The site on this target poses a mixed problem: a small greasy patch, made of proline, leucine, methionine, tyrosine and isoleucine side chains, sits among glutamates, an aspartate and a few polar or basic residues. A binder has to bury the greasy part closely while still satisfying the charged and polar groups around it. The target is a CP12 domain-containing protein from Kyanoviridae, and the binder is a 71-residue minibinder. Both the structures and the effects on binding described here come from a structure prediction model; none has been measured in a laboratory.

Target: MESIEKHIEKDREILENPTISPQQRRHIESELEELEAYAENHKADIEAGDHHDPTPLEMYCDANPDADECRIYED

Starting design: SRKKEILEKLKIFLKIVAEQMKNGKPIPSYSLVALSKDIVENPDKYPKKFMKLILKRAKEMLRENFGIILN

Folding the sequences together gives this model.
């Protein structure tokens, strides 16, 4: 099971490759931006030992904490 | 049913996003796109009310970022 740190490291390594397509680069850049924001928002949890790789739901609701849809579904 | 209709529209949303990426357009929200894909692939995982709200957000994203209206 990979950690959020490993996920970020993988994305950074992919972006260092000059031969990836523009489409792939934009996809990875968007993913990396949201992963880094999640890690910053959950820094205390990570330092306490919770290094899990976030799910799409977790990332979405972290990026949109006031969204009505995130109040219905609390994971 | 309405759940089936929501899923069909999310599939269209994902197709439009893929086409915009192929045309060089930026992806405005990785997590929204990833979540929409998970809903389409695993619809029983999510309440219909949640799926409906995510579709609303997907429509807003298309209009705001690509000028595309999904009804």
């Amino acid at each position: 099971m990979e950690s959020i740190e490993k996920h970020i490291e993988k994305d950074r390594e992919i972006l260092e490759n000059p031969t990836i397509s523009p489409q792939q680069r934009r996809h990875i850049e968007s993913e990396l931006e949201e992963l880094e924001a999640y890690a910053e928002n959950h820094k205390a949890d990570i330092e306490a030992g919770d290094h899990h790789d976030p799910t799409p739901l977790e990332m979405y609701c972290d990026a949109n904490p006031d969204a009505d849809e995130c109040r219905i579904y609390e994971d | 049913s309405r759940k089936k209709e929501i899923l069909e529209k999310l599939k269209i949303f994902l197709k439009i996003v893929a086409e915009q990426m192929k045309n060089g357009k930026p992806i405005p929200s990785y997590s929204l796109v990833a979540l929409s894909k998970d809903i389409v692939e695993n619809p029983d995982k999510y309440p219909k009310k949640f799926m409906k709200l995510i579709l609303k957000r997907a429509k807003e994203m298309l209009r705001e970022n690509f000028g595309i209206i999904l009804n």

In the starting model, three parts of the binder meet the target. Helix 1 and the loop after it (M21, I27) lie near the target's R26, H27 and S30. Helix 2 (Y30, S31, L32, A34, L35) covers the target's E31, E34, P56, L57, M59 and Y60. The loop residue P47 and helix 3 (K49, F50, L53, I54) face the target's L57, Y60, E69, I72 and Y73. This design is the first parent sequence, and each trial is compared with the parent sequence current at that point.

Trial 1 makes the mutation K to V at position 48, at the start of helix 3. The lysine has no steady contact with the target. Predicted binding is essentially unchanged, and the parent sequence stays. The valine has no steady contact either, so swapping charge for a greasy side chain probably matters little here.

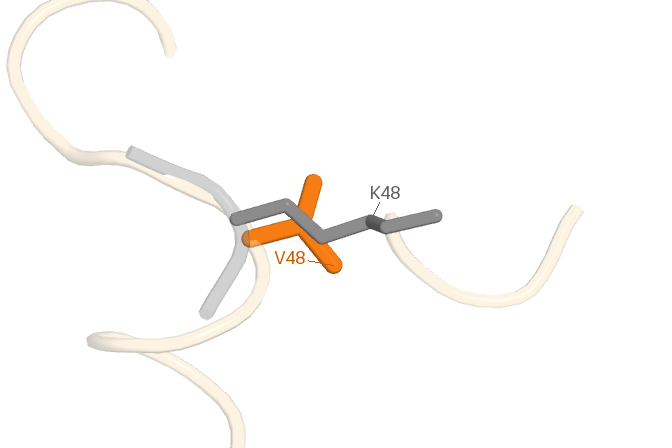
K48V on the binder, with the old side chain in gray and the new one in orange; target residues would be blue, but none is close enough to be drawn. Dashes in these pictures mark polar contacts in a single prediction; the discussion ignores those that don't recur across predictions.

Trial 2 is E to D at position 64, late in helix 3, where the glutamate also lacks a steady target contact. The mutation leaves predicted binding much as it was, and the parent sequence is kept. Aspartate has the same charge and is one carbon shorter, a small change at a site away from the target. The model does lose the contact between the binder's P47 and the target's Y73, with no visible cost.

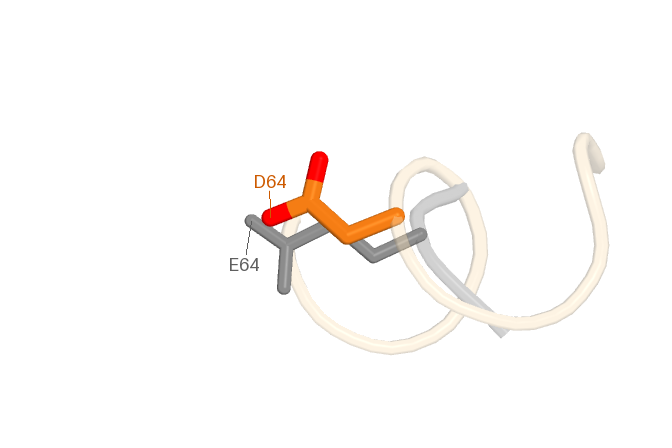
E64D on the binder, with no target residue close enough to be drawn.

Trial 3 turns to helix 2, with A to Y at position 34. The alanine is small and rests against the target's P56. Predicted binding is sharply reduced, so the parent sequence does not change. The tyrosine still touches P56, and the backbone of the binder's K45 even gains a hydrogen bond to the target's Y73. The contacts therefore do not explain the loss; the much larger side chain may simply be too big for this spot.

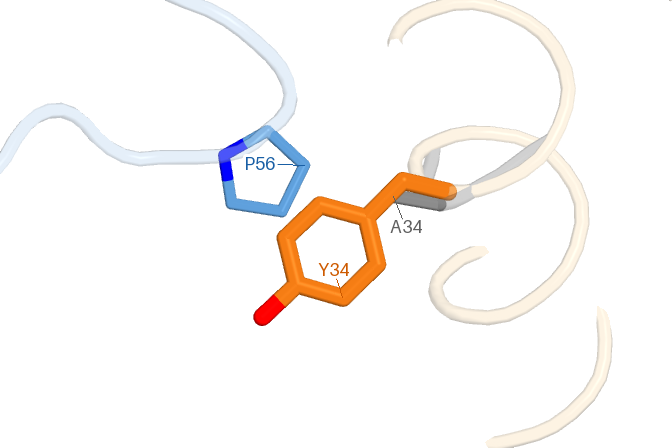
A34Y on the binder, beside the target's P56.

Trial 4 is Y to R at position 30, at the start of helix 2. The tyrosine touches the target's H27, S30, E31, E34 and M59, and it has a hydrogen bond to E31 as well as a backbone hydrogen bond to E34. Predicted binding is reduced by a large margin, and the parent sequence stands. The model cannot place the arginine with confidence. Positive charge near two glutamates might look attractive, but it probably does not replace an aromatic ring that meets greasy and polar neighbors at once.

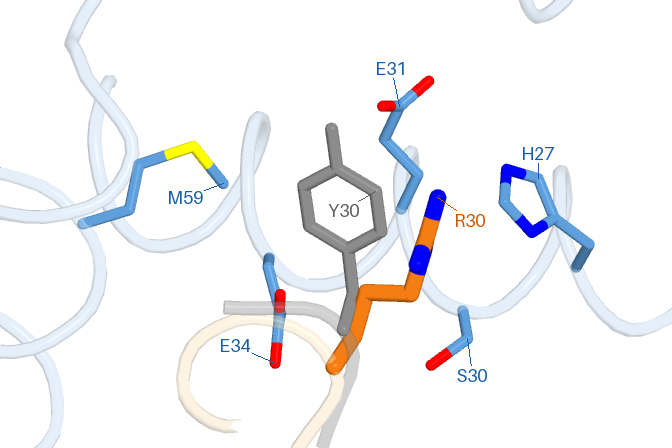
Y30R on the binder, with the target's H27, S30, E31, E34 and M59.

Trial 5 returns to position 34 with A to I, again replacing the alanine that touches the target's P56. Predicted binding is reduced, plainly though less severely than with tyrosine, and the mutation is not carried forward. The isoleucine reaches both P56 and M59 of the target. Nearby, the binder's Y30 loses M59 but gains a hydrogen bond to H27, D38 gains P56, and M21 loses H27. More contact at position 34 does not help, which fits the idea that bulk is unwelcome there.

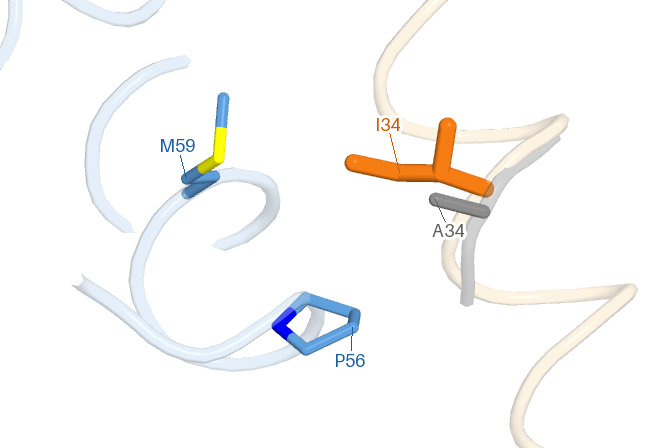
A34I on the binder, with the target's P56 and M59.

Trial 6 is K to A at position 22, near the end of helix 1, where the lysine only grazes the target's Q23. Predicted binding is about level with the parent sequence, which remains in place. The alanine grazes Q23 in the same way. Two contacts made by other binder residues disappear, M21 with H27 and P47 with Y73, yet the prediction hardly moves. The lysine's length and charge seem to contribute little.

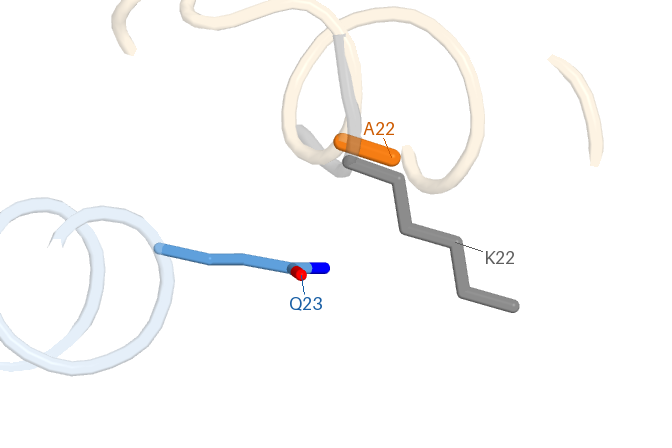
K22A on the binder, near the target's Q23.

Trial 7 is L to I at position 32 in helix 2. The leucine sits against the target's Y60. Predicted binding is greatly reduced, and the parent sequence is retained. The isoleucine still meets Y60, but the binder's L35 and I54 both lose their contact with that same tyrosine. The two side chains have the same atoms and differ in branching, so shape, rather than greasiness, is the likely issue.

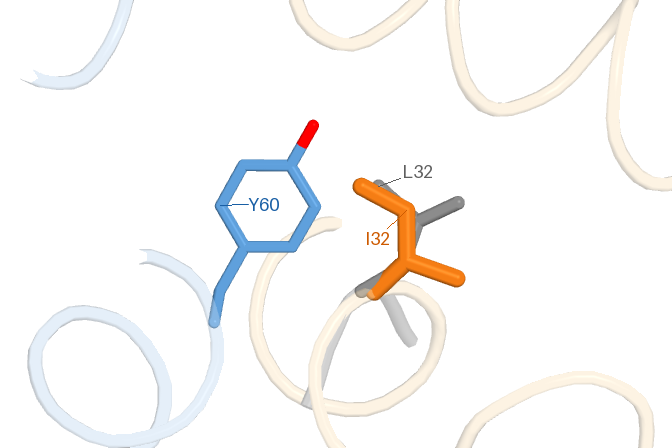
L32I on the binder, against the target's Y60.

Trial 8 is L to Y at position 35, one residue after the alanine at 34. The leucine touches the target's L57 and Y60. Here too the drop in predicted binding is large, and the parent sequence goes on unaltered. The tyrosine has no reliably modelled position. A bulkier, partly polar side chain is probably a poor substitute for leucine between these greasy neighbors.

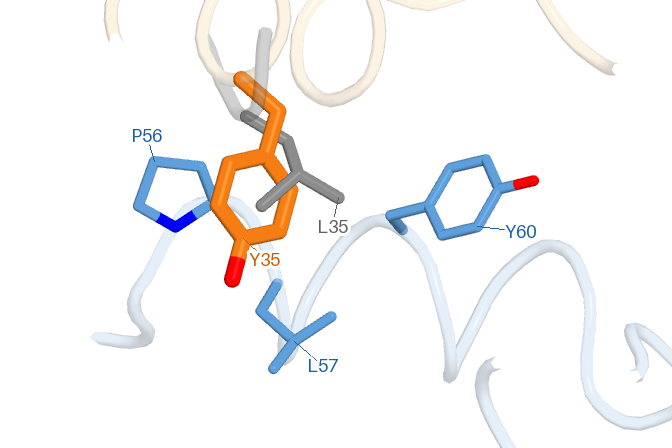
L35Y on the binder, with the target's P56, L57 and Y60.

Trial 9 is A to V at position 18 in helix 1, where the alanine comes only marginally close to the target's Q23. Predicted binding is not noticeably changed, and the mutation is left out. The valine makes the same marginal approach, while the binder's K22 gains a contact with Q23. The small increase in size likely has little to act on at this edge.

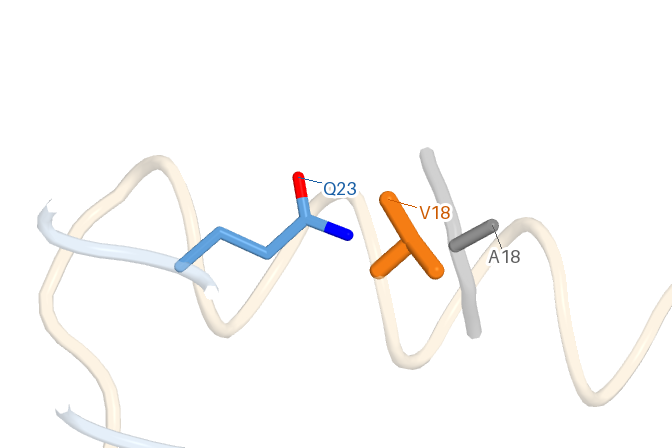
A18V on the binder, near the target's Q23.

Trial 10 is L to Y at position 53 in helix 3, where the leucine touches the target's E69. Predicted binding holds steady, and the parent sequence stays as it is. The tyrosine touches both D68 and E69, but other binder contacts are lost: M21 with H27, K49 with I72 and I54 with E69. The larger ring probably gains local contact at the expense of its surroundings, with no net benefit.

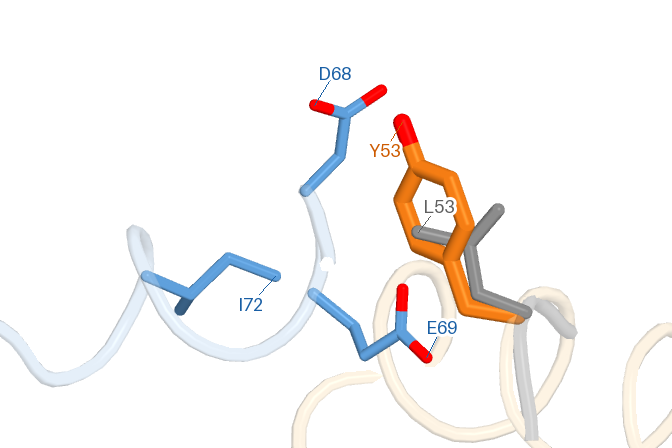
L53Y on the binder, with the target's D68, E69 and I72.

Trial 11 goes back to position 48, this time with K to G. As before, the lysine has no steady target contact. Predicted binding is again unchanged in any meaningful way, and the lysine is kept. Glycine makes no steady contact either. With valine and glycine both tolerated, the side chain at 48 appears to have little role in binding.

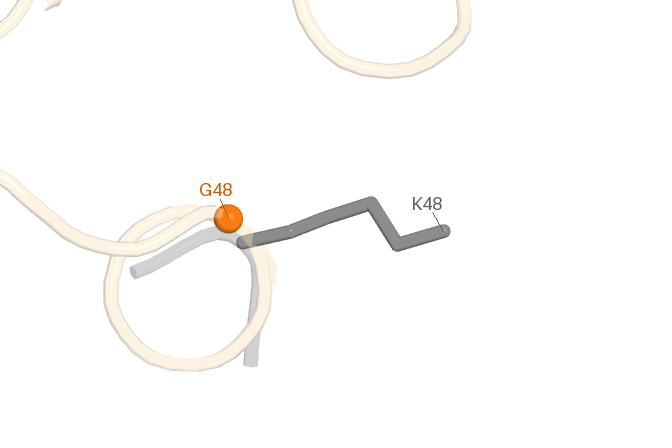
K48G on the binder, with no target residue close enough to be drawn.

Trial 12 is S to Q at position 29, in the loop before helix 2. The serine makes only a slight contact with the target's E34. The mutation has no clear effect on predicted binding, and the parent sequence continues. The glutamine lightly meets E34 and Y60, so its extra length brings it near one more residue without forming a firm contact.

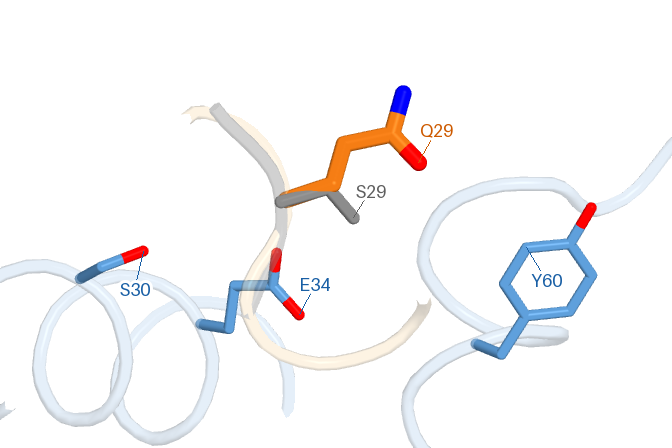
S29Q on the binder, with the target's S30, E34 and Y60.

Trial 13 is K to R at position 25, in the loop after helix 1, where the lysine is only loosely near the target's R26. Predicted binding stays flat, and the lysine remains. The arginine is just as loosely placed, and the binder's M21 loses its contact with H27. Since both side chains are positively charged, the swap changes little in chemical terms.

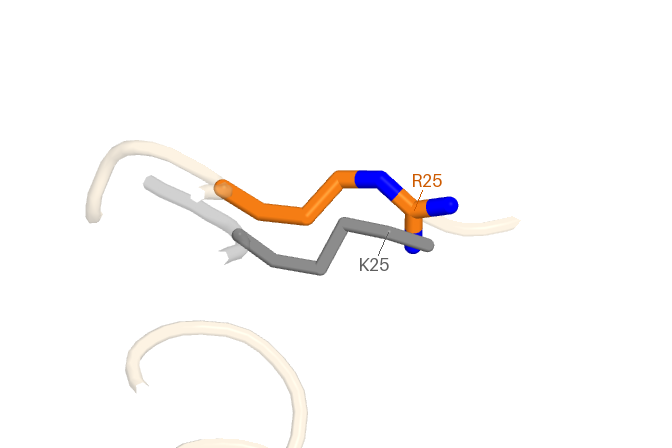
K25R on the binder, with no target residue close enough to be drawn.

Trial 14 is F to L at position 50 in helix 3. The phenylalanine touches the target's L57, E69 and Y73. Predicted binding is improved, and the F50L design becomes the new parent sequence. The leucine keeps Y73, gives up L57 and E69, and gains I72. A smaller, purely greasy side chain may suit the I72 and Y73 corner better than a large ring, even with fewer residues touched.

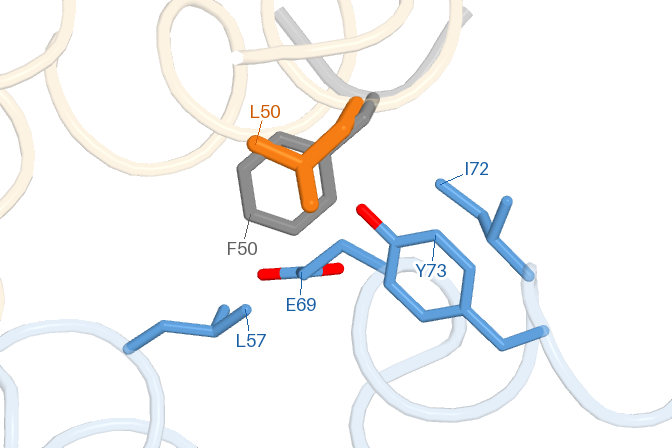
F50L on the binder, with the target's L57, E69, I72 and Y73.

Trial 15 is made on that new parent sequence: R to K at position 57 in helix 3. The arginine has light contact with the target's Y60 and E69. Predicted binding is unchanged to any useful degree, and the arginine is kept. The lysine lightly meets Y60 and N64 instead. Positive charge is preserved, which may be why the exchange is tolerated.

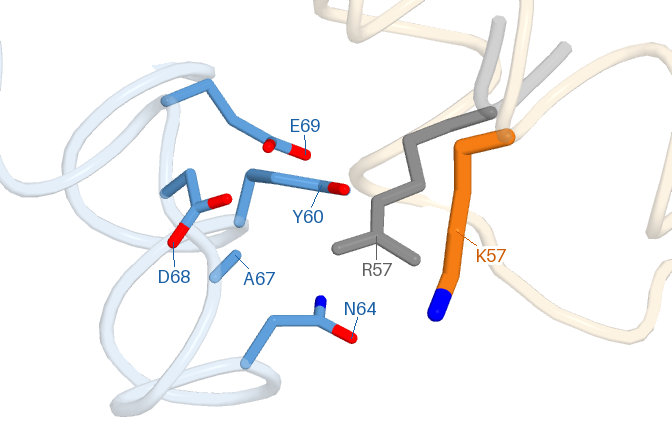
R57K on the binder, with the target's Y60, N64, A67, D68 and E69.

Trial 16 is K to F at position 49 in helix 3, beside the leucine now at 50. The lysine touches the target's I72. Predicted binding is reduced, and the mutation is dropped. The phenylalanine finds no steady target contact, although the binder's L50 gains E69. Losing the I72 contact is not a full explanation, because L53Y lost it too without a penalty; an exposed greasy ring may add to the cost.

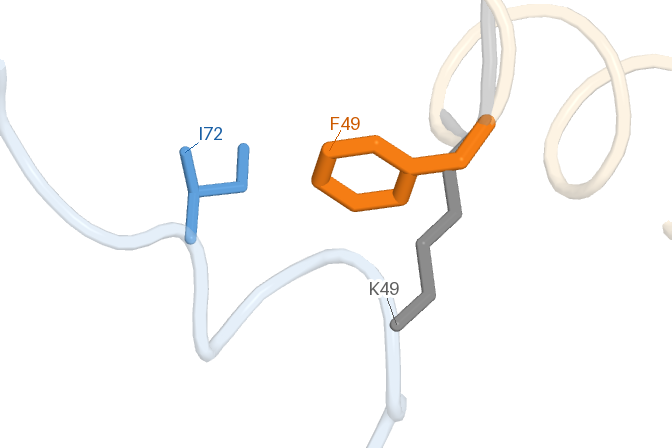
K49F on the binder, near the target's I72.

Trial 17 is S to K at position 31 in helix 2. The serine has a hydrogen bond to the target's E34, a backbone hydrogen bond to the same residue, and contact with M59 and Y60. Predicted binding is heavily reduced, so serine stays. The lysine forms a salt bridge with E34 and touches Y60 and A63, but both hydrogen bonds and the M59 contact are gone. Elsewhere on the binder, Y30 loses E31 and I27 loses H27, while D38, Y46 and L50 pick up P56 or L57. The new charge pairing probably does not repay the loss of a small, well-fitted polar residue.

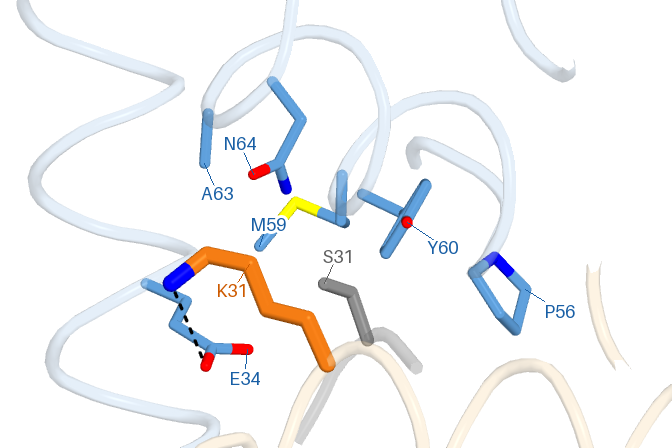
S31K on the binder, with the target's E34, P56, M59, Y60, A63 and N64.

Trial 18 is P to F at position 26, in the loop near the target's R26, which the proline meets only in passing. Predicted binding is reduced, and the proline is retained. The phenylalanine comes no closer to R26. Meanwhile the binder's M21 loses its backbone hydrogen bond to R26, and I27 loses H27. The bulkier side chain may disturb its neighbors in the loop.

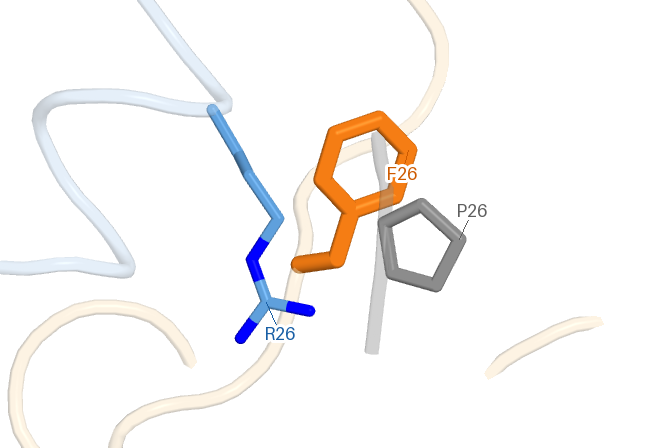
P26F on the binder, near the target's R26.

Trial 19 is I to L at position 27, in the same loop. The isoleucine touches the target's H27, and its backbone can hydrogen bond to S30. Predicted binding is improved, and I27L joins F50L in the parent sequence. The leucine keeps H27 and the backbone hydrogen bond and adds side-chain contact with S30, while the binder's M21 gains R26. Its different branching probably lets an equally greasy side chain reach a little further.

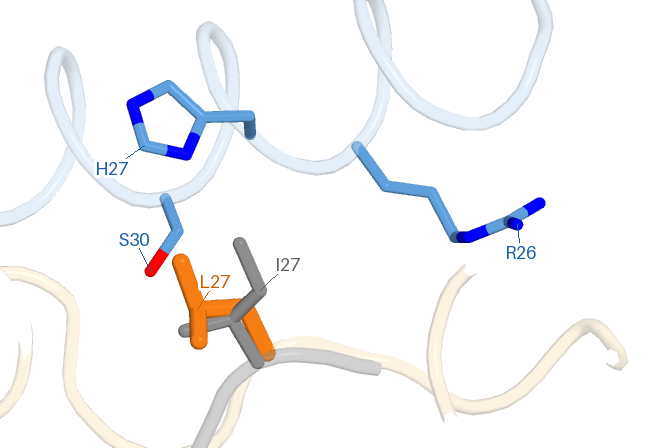
I27L on the binder, with the target's R26, H27 and S30.

The overall best design carries two mutations, F50L and I27L, and its predicted binding is far better than that of the starting design. The model is confident about its interface, which also includes a salt bridge between the binder's R57 and the target's E69.

Final design: SRKKEILEKLKIFLKIVAEQMKNGKPLPSYSLVALSKDIVENPDKYPKKLMKLILKRAKEMLRENFGIILN

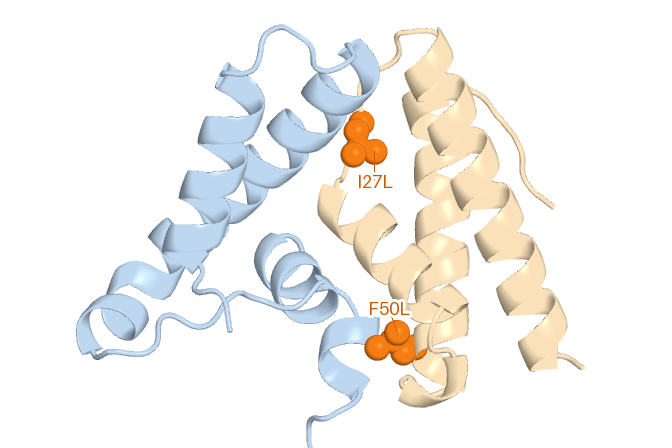
The whole final complex, with the target in pale blue, the binder in pale orange, and the side chains that differ from the start, at positions 27 and 50, as orange spheres.

What this target wants from a binder, as far as the predictions go, is a closely fitted helix 2 with well-chosen greasy side chains on either side. Position 30 favors tyrosine, which serves the target's H27, S30, E31, E34 and M59 together; arginine is the only alternative tried. Position 31 favors a small polar residue: serine bonds to E34, and lysine's salt bridge with that same glutamate is no substitute. Positions 32 and 35 favor leucine against Y60 and its neighbors, since isoleucine at 32 and tyrosine at 35 both cost a great deal. Position 34 favors alanine beside P56, and both larger residues tried there do worse.

At the edges, leucine is favored at 27, near H27 and S30, and at 50, near I72 and Y73. Each was an improvement when made alone on its parent sequence, though I27L was only tried with F50L already present. Lysine is preferred over phenylalanine at 49, and proline over phenylalanine at 26.

Other positions look forgiving: 18, 22, 25, 29, 48, 53, 57 and 64 accept the changes tried with little predicted effect, so they offer room for adjusting other properties. The things to avoid are extra bulk at 34, a charge in place of the tyrosine at 30 or the serine at 31, and the assumption that more contacts mean better binding. A34I and S31K gain contacts and are predicted to bind less well, while F50L touches fewer residues and is predicted to bind better.